Designing a nanobody against an archaeal TusA family sulfurtransferase

A protein surface where a helix lies beside a β-strand poses a mixed chemical problem. Greasy side chains sit next to charged ones, and any backbone group that a binder strips of water needs a new hydrogen-bond partner. The site considered here, on an archaeal sulfurtransferase of the TusA family, is of this kind, with leucines, a methionine and a proline lying among aspartates, histidines and an arginine.

The target sequence is: MSSNEVSTKVTHHLDVLGFYCPVPLHEMKKGLEQLKSGDVMQVIADDPETLHDIPMYLGRTDHILHDLINSSGEFTFIIEVSK

The starting binder, a 126-residue nanobody (VHH), is: QVQLVESGGGPVEAGGSLRLSCAASGRSFDNYNMAWFRQAPGKEREFLSVLWASVDVASIADSVKGRFTMSRDPAKITVYLQMNGLKPEDTAVYYCAARERGRGIRLFKNYSDLDWGQGTQVTVSS

Modelled complex:
């Protein structure tokens, strides 16, 4: 049995690279509305405003932000839908 | 688990400032997302801020945005909450909390998933 995140399985992907505020947040909200509890959405963005906007929005929801990863200016958000 | 110790609380006059500190027992916060909460008398704990370890960027609750800032020292063994423009309604016990990266954080009131400090009292007089 592992305590690592190996069992977290991304079920949906959203690529908003090259888009600026408010598009990445707007598209994420639309995607999350269409998903069910337990679905895991990976969002990939490169607008620095997403580092503020996405966590602040998620903080107003029941969704779980599993991780926020920076790979050379490309930001990955691992979001589990919880309704 | 990480052991957390808050400090820097105390009495302060309205309009004043305080800086709270949170230190881990002999280790850095490299693999932890660190958060500040507060609990006013008779209220549930309120989220204030989180510092995301991988990006070293803080997310701050709207209720205190512009007055409170969160940061960490270069050695990553102490996190801070700078509180400016303090008001009597900021009176509360302030808690530092930690969560190992990748284990998930609910950014609303969920006490069971975090490693908590014992808290430091902030009392703002008018």

Every complex described here is a computed model, and every outcome is a prediction rather than a measurement. Residues are numbered sequentially along each chain, without an antibody numbering scheme. All replacements are in the binder, and each step is made on the current lead, meaning the best design so far.

Step 1. W52L trades a large aromatic residue in CDR2 for a smaller aliphatic one. The starting design has no reliable docking geometry, so Trp52 has no contacts to assign. Of the two, the current lead and the W52L variant, the better predicted binder is the lead. The variant does not settle on the target either, leaving no contacts to explain the difference, and Trp52 stays.

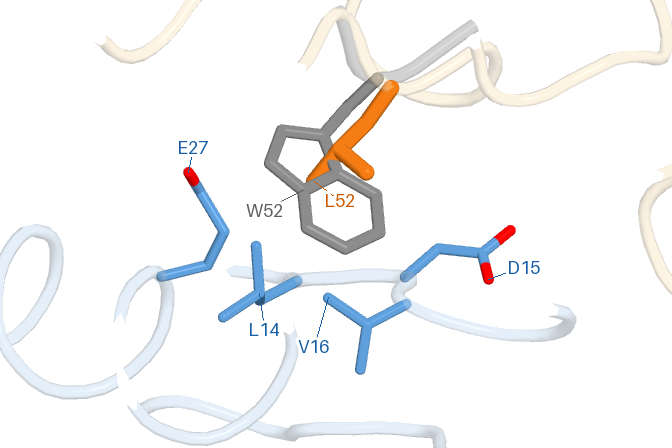
W52L near target Leu14, Asp15, Val16 and Glu27, with the old binder laid onto the new pose, the old side chain gray, the new one orange and target residues blue. Only one of the repeated predictions is pictured each time, with dashes for its possible hydrogen bonds; the description keeps to bonds found in a majority of the models.

Step 2. V57T, also in CDR2, swaps a methyl group for a hydroxyl, at a valine whose contacts are likewise undefined. With V57T, the modelled complex seems more tightly bound. The nanobody now adopts a credible pose, although Thr57 makes no consistent contact with the target, so any benefit is probably indirect. The variant becomes the current lead.

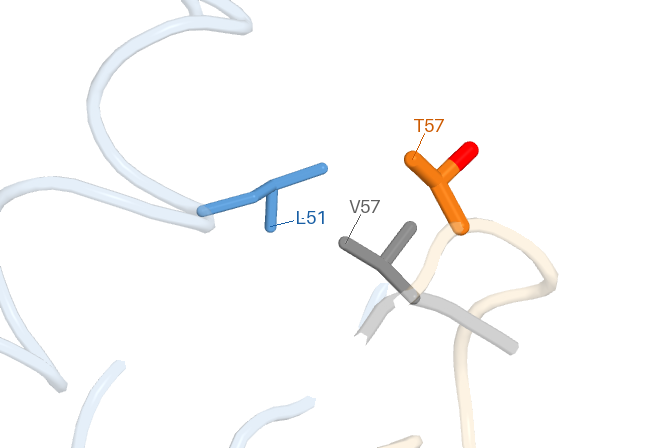
V57T beside target Leu51.

Step 3. G102Y puts a bulky ring into CDR3, where the backbone of Gly102 hydrogen-bonds to the backbone of target His66. The predicted affinity with G102Y trails that of the current lead by a wide margin. The variant has no dependable pose. Tyrosine may crowd this stretch of the loop or restrict a conformation that glycine allows, and it is not kept.

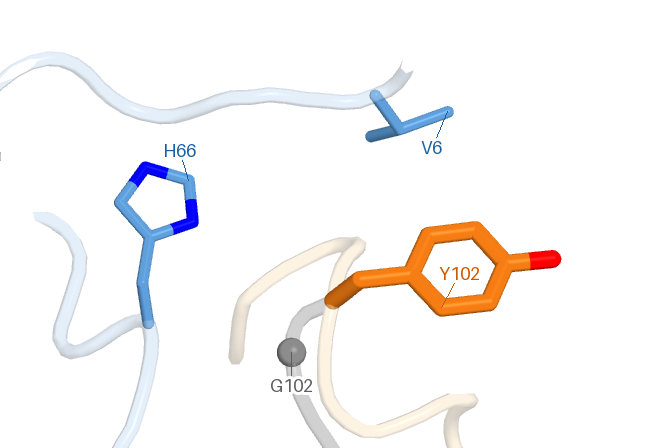
G102Y with target Val6 and His66.

Step 4. L114D introduces a negative charge near the end of CDR3, at a leucine with no regular target contact. Between the current lead and the L114D variant, the variant is predicted to be by far the better binder. Asp114 does not engage the target either, but the interface changes elsewhere. Binder Val55 now rests against target Phe75, while in the binder's framework Asp62 forms a salt bridge with target Arg60 and Lys65 hydrogen-bonds to target His52. A salt bridge from binder Lys109 to target Asp62 is lost. The aspartate plausibly alters how CDR3 sits, and with it how the whole domain meets the target. L114D is carried forward.

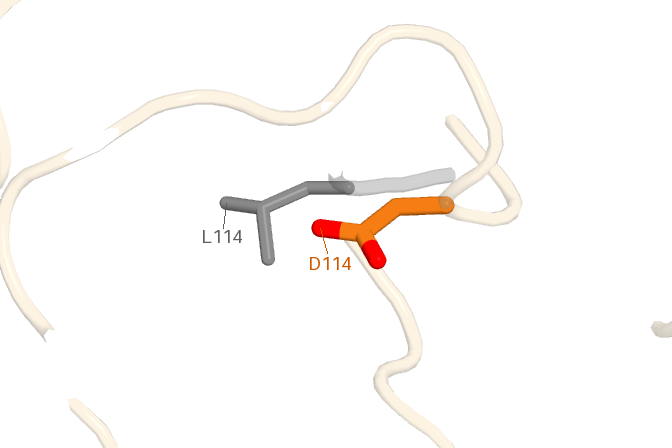
L114D, with no target residue close enough to be drawn.

Step 5. T57V restores the original valine at a position where Thr57 now grazes target Leu51. With T57V, the computed complex seems about as tightly bound as before. Val57 leans more fully on that leucine, to no evident advantage. The earlier preference for threonine apparently depends on the surrounding design, which now includes Asp114. The current lead keeps Thr57.

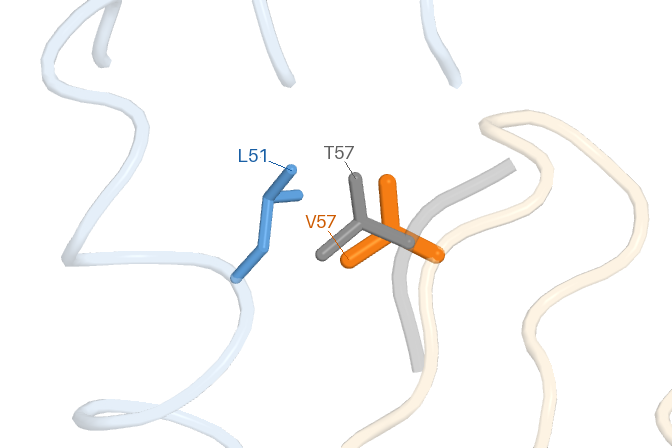
T57V beside target Leu51.

Step 6. F108G removes the CDR3 phenyl ring that lies across Met56, Gly59 and Arg60 of the target helix. The affinity expected from F108G falls short of the current lead's. Gly108 has no lasting contact, and three other interactions disappear: binder Phe47 with target Met56, binder Val55 with target Phe75, and the hydrogen bond from binder Ser59 to the backbone of target Leu51. The ring seems both to cover the helix and to help seat the rest of the binder, and it is retained.

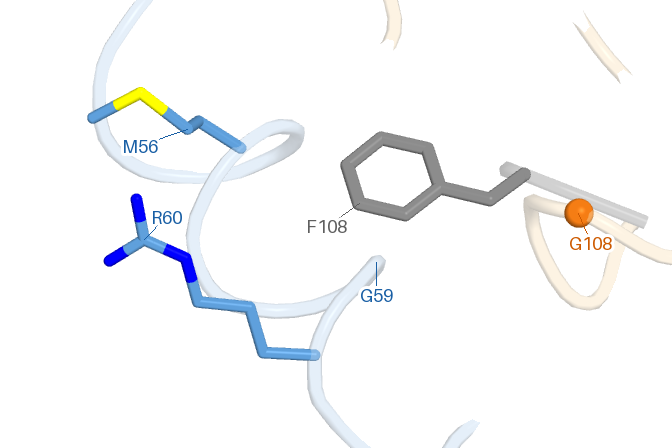
F108G against target Met56, Gly59 and Arg60.

Step 7. S59L/G102Y changes two loops at once. In CDR2, Ser59 hydrogen-bonds to the backbone of target Leu51, and in CDR3, Gly102 now only brushes target His66 and Asp67. Of the current lead and this double variant, the better predicted binder is the lead. Leu59 contacts target His52 and Met56, and Tyr102 meets target Asp67. However, the serine's hydrogen bond is gone, binder Phe47 leaves target Met56, and binder Val55 leaves target Asn70 and Phe75. The new packing may not repay those losses, though the cost cannot be divided between the two replacements. Neither is kept.

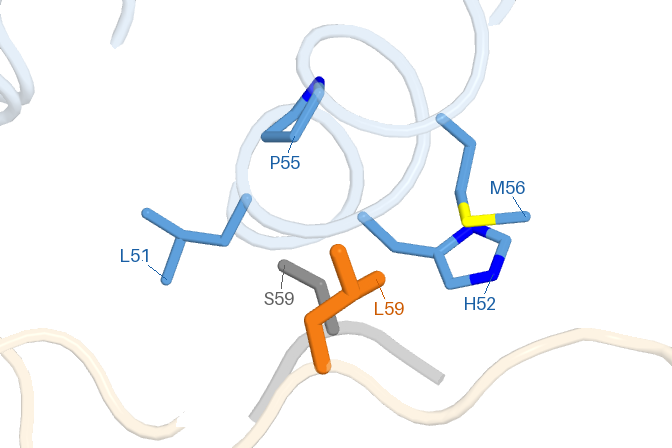
S59L among target Leu51, His52, Pro55 and Met56.

Step 8. S54Y enlarges a CDR2 serine that hydrogen-bonds to the backbone of target Leu68, touches target Ile69, and bonds through its own backbone to target Asn70. With S54Y, the modelled complex seems more loosely bound. Tyr54 manages only a glancing contact with that asparagine, and binder Val55 loses target Phe75. A short hydroxyl side chain probably lets the loop approach the strand in a way that tyrosine cannot, so Ser54 stays.

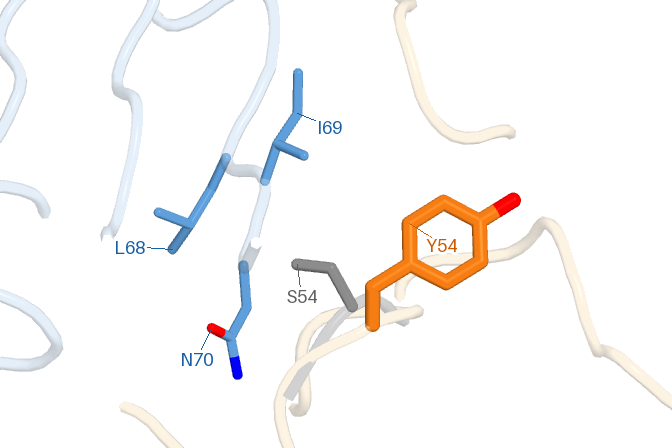
S54Y alongside target Leu68, Ile69 and Asn70.

Step 9. R103H replaces a CDR3 arginine that makes only light contact with target Leu65 and His66. The computed affinity with R103H lies far below that of the current lead. His103 skims target Ser3 and His66. Binder Lys109 regains its salt bridge with target Asp62, binder Arg106 stops packing against that aspartate, and binder Val55 parts from target Phe75. The arginine's own contacts do not explain so large a drop, which may instead reflect a rearranged loop. The replacement is dropped.

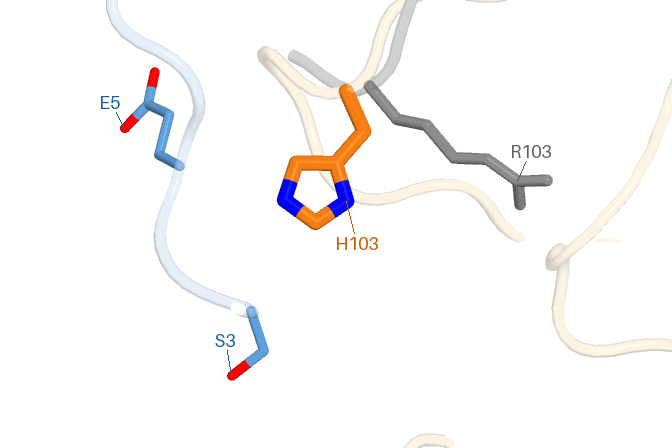
R103H with target Ser3 and Glu5.

Step 10. F108V puts a small branched side chain in place of the ring covering target Met56, Gly59 and Arg60. Of the two designs, the current lead is predicted to bind much better. The variant cannot be placed on the target with any certainty. Hydrophobic character alone appears insufficient here, and Phe108 remains.

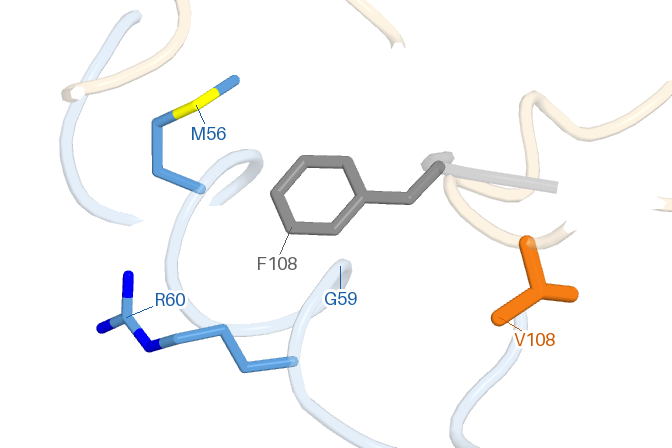
F108V, with the variant laid onto the earlier design's pose, near target Met56, Gly59 and Arg60.

Step 11. F108L substitutes a longer aliphatic side chain for the same ring on the same helical patch. With F108L, the predicted complex seems far more loosely bound. Leu108 reaches only target Gly59, while the neighboring binder Leu107 picks up target Met56. A glycine leaves a flat spot on a helix, which a broad ring probably covers better than a branched chain does. Size is not the whole explanation, since glycine at binder position 108 costs less than either valine or leucine. The current lead is unchanged.

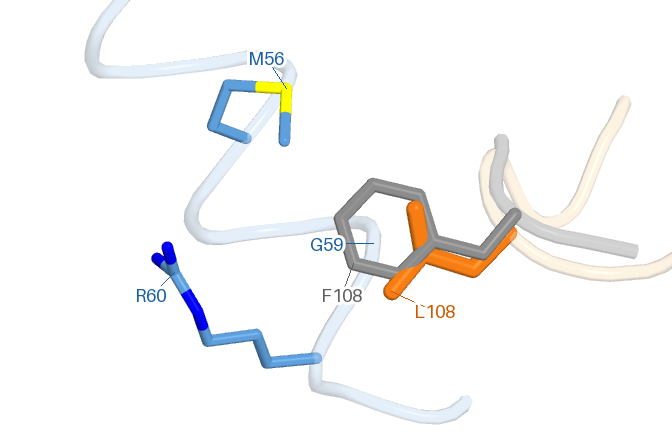
F108L against target Met56, Gly59 and Arg60.

Step 12. I105G strips the side chain from a CDR3 residue whose backbone hydrogen-bonds to the backbone of target Leu65. The affinity predicted for I105G trails the current lead's badly, and no well-defined pose emerges. Glycine could in principle make the same bond, so the likely problem is flexibility: β-branched isoleucine favors the extended shape that suits pairing with a strand. Ile105 is kept.

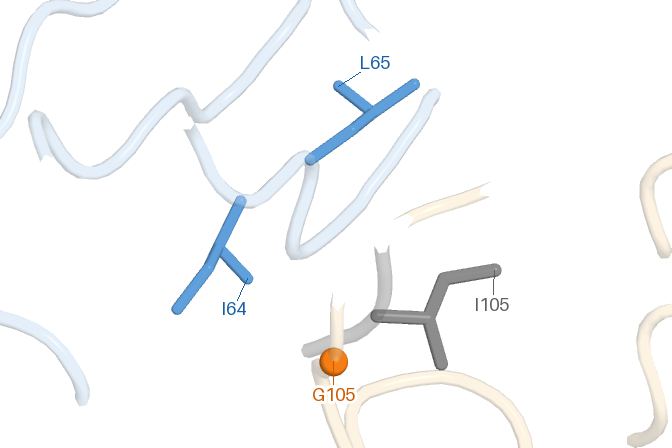
I105G beside target Ile64 and Leu65.

Step 13. R101Y places a neutral aromatic residue in CDR3, where Arg101 forms a salt bridge with target Asp67. Between the current lead and the R101Y variant, the lead is expected to be much the better binder. The variant lacks a convincing pose. Loss of the charge pair is a reasonable explanation, although the ring's shape could also contribute. Tyrosine is not adopted.

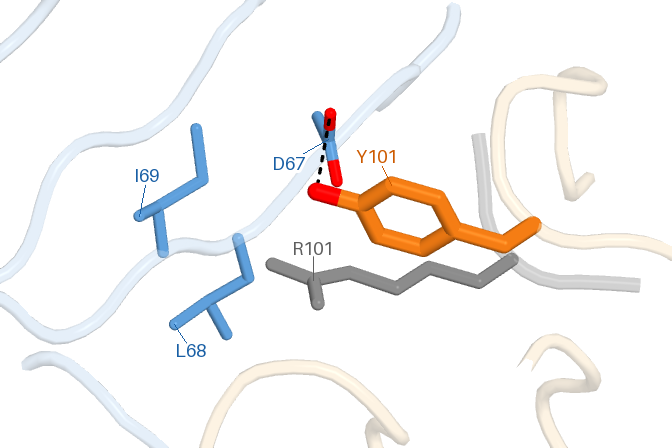
R101Y near target Asp67, Leu68 and Ile69.

Step 14. R101M exchanges the same partner of target Asp67 for a long, flexible, uncharged side chain. With R101M, the modelled complex seems much more loosely bound, and again the docking is unresolved. Two differently shaped neutral residues now give the same result, which suggests that the charged tip of Arg101 is what matters. The arginine stays.

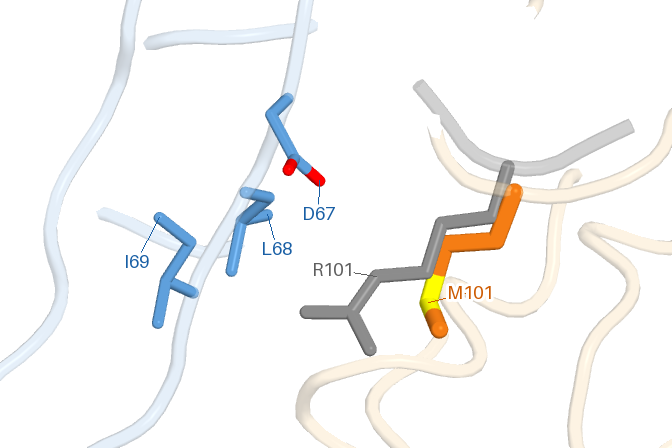
R101M, with the variant laid onto the earlier design's pose, near target Asp67, Leu68 and Ile69.

Step 15. R99K/F108G combines two CDR3 replacements. Arg99 has no persistent target contact, whereas Phe108 covers target Met56, Gly59 and Arg60. The pair's computed affinity falls far behind that of the current lead. Lys99 remains off the target, Gly108 hardly reaches target Gly59, and the binder shifts position. Binder Asn33 and Trp52 gain contacts with target Asp67, and binder Ser54 moves its hydrogen bond from the backbone of target Leu68 to that of target Asn70. Meanwhile, binder Phe47 and Trp52 lose target Met56 and Pro55, respectively. This looks like a weakened hold on the helix. The drop exceeds that for F108G alone, hinting that R99K adds harm in this combination, and both are discarded.

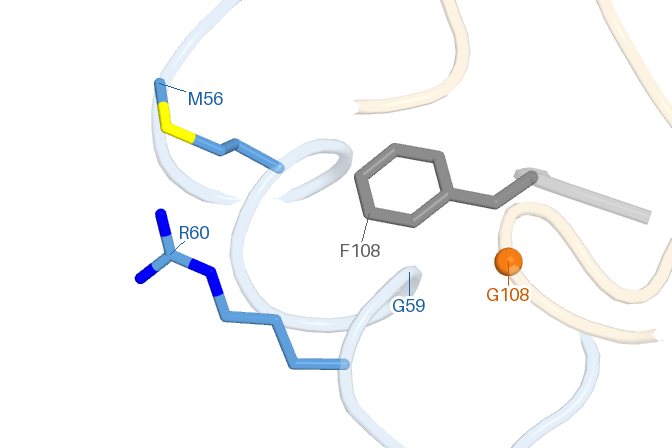
F108G, from R99K/F108G, with target Met56, Gly59 and Arg60.

Step 16. N110A trims a CDR3 asparagine that has no stable contact with the target. Of the current lead and the N110A variant, the better predicted binder is the variant. Ala110 has no such contact either, so the interface offers no direct explanation, though an effect on loop conformation is possible. This variant becomes the current lead.

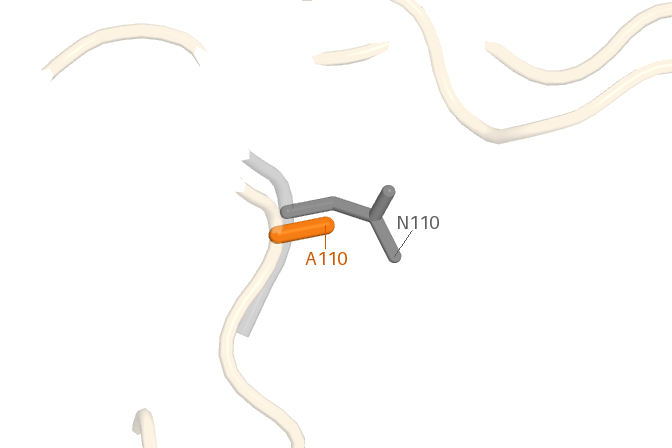
N110A, with no target residue near enough to be shown.

Step 17. F108V is now made alongside Ala110, with Phe108 still lying on target Met56, Gly59 and Arg60. With F108V, the computed complex seems far more loosely bound. As in step 10, no trustworthy pose results, so the preference for the ring appears to survive the nearby change. Phe108 is retained.

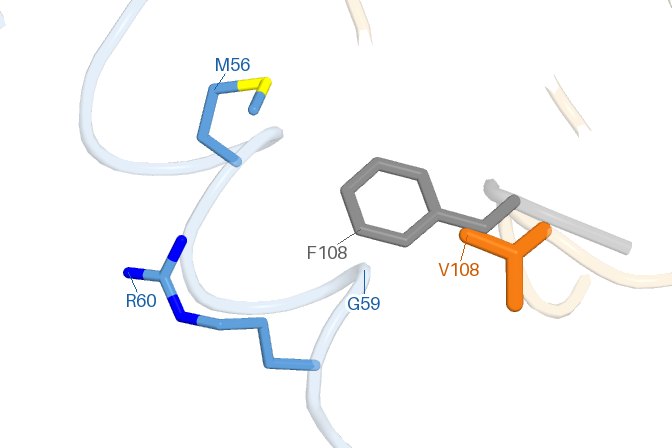
F108V beside target Met56, Gly59 and Arg60.

Step 18. A53V/L107I makes two modest hydrophobic changes. Ala53 in CDR2 has no consistent target contact, and Leu107 in CDR3 rests on target Pro55. The predicted affinity with A53V/L107I exceeds that of the current lead. Val53 stays clear of the target, while Ile107 touches both target Pro55 and target Leu65, spanning helix and strand. Binder Arg101 also adds packing against target Asp67. A better fit by isoleucine is plausible, but an indirect contribution from Val53 cannot be separated from it. Both are carried forward.

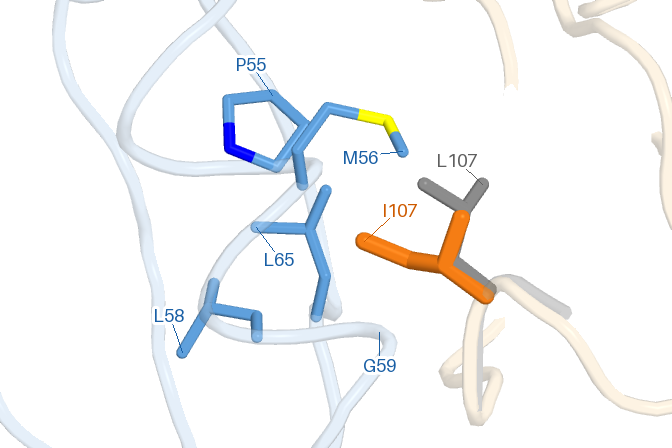
L107I among target Pro55, Met56, Leu58, Gly59 and Leu65.

Step 19. G102Y is made on this updated lead, where Gly102 lightly contacts target His66 and Asp67. Of the two, the current lead is predicted to be the far better binder. Tyr102 makes a backbone hydrogen bond to target Asp67 and presses against target Asp67 and Ile78, but the pose moves. Although binder Val55 gains target Leu68, it loses target Phe75. Binder Ser54 also loses its backbone bond to target Asn70, and binder Arg101 its packing against target Asp67. Making room for the ring seems to pull other residues off their partners, so Gly102 stays.

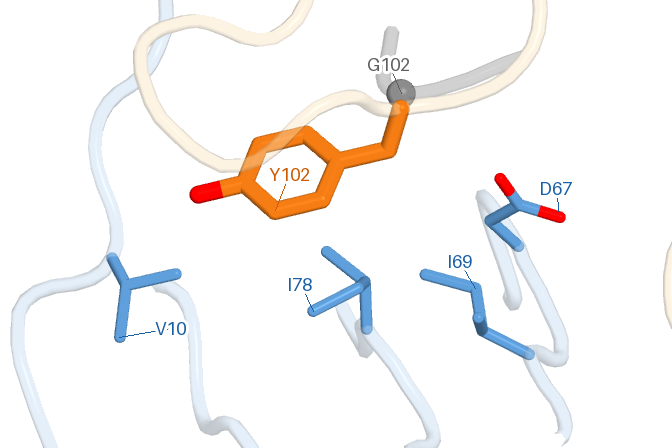
G102Y, with the old binder laid onto the new pose, near target Val10, Asp67, Ile69 and Ile78.

The best design overall is the lead from step 18, which carries A53V/V57T/L107I/N110A/L114D. It has a confidently modelled interface and is predicted to bind far better than the starting nanobody.

Its sequence is: QVQLVESGGGPVEAGGSLRLSCAASGRSFDNYNMAWFRQAPGKEREFLSVLWVSVDTASIADSVKGRFTMSRDPAKITVYLQMNGLKPEDTAVYYCAARERGRGIRIFKAYSDDDWGQGTQVTVSS

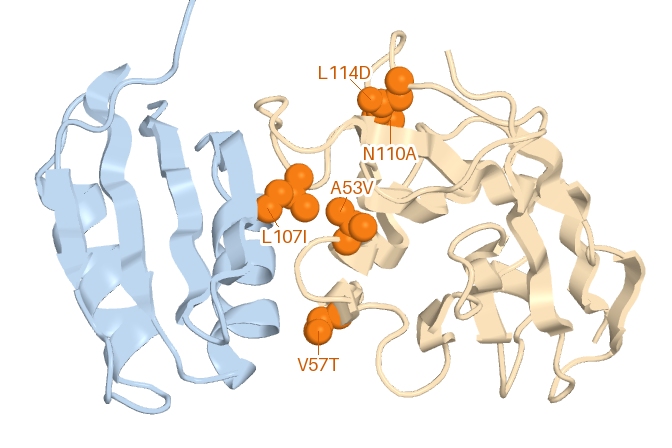
The whole final complex, with the target pale blue, the binder pale orange and side chains that differ from the start shown as orange spheres.

Against this target, the predictions favor a binder that holds helix and strand together. On the helix, they prefer an aromatic ring at binder position 108, where phenylalanine covers target Met56, Gly59 and Arg60, with an aliphatic neighbor such as Ile107 reaching target Pro55 and Leu65. Along the strand, they favor a positive charge at binder position 101 opposite target Asp67, and Ile105 pairing its backbone with target Leu65. Binder Arg106 extends this contact to target Asp62, Ile64 and Ser82, although no replacement tests it.

CDR2 supplies the rest of the core. Small hydroxyl residues at binder positions 54 and 59 bond to the target backbone, binder Trp52 lies on target Pro55, Leu65 and Leu68, and binder Val55 meets target Leu51, Asn70 and Phe75. The contact with that phenylalanine vanishes in several variants predicted to bind more weakly. From the framework, binder Asp62 and Lys65 provide polar partners for target Arg60 and His52.

The predictions disfavor tyrosine at binder position 54 or 102, a neutral residue at 101, histidine at 103, glycine at 105, and loss of the ring at 108. They also favor Ala110 and Asp114, neither of which steadily touches the target, so the residues that may shape CDR3 deserve as much attention as those that make its contacts.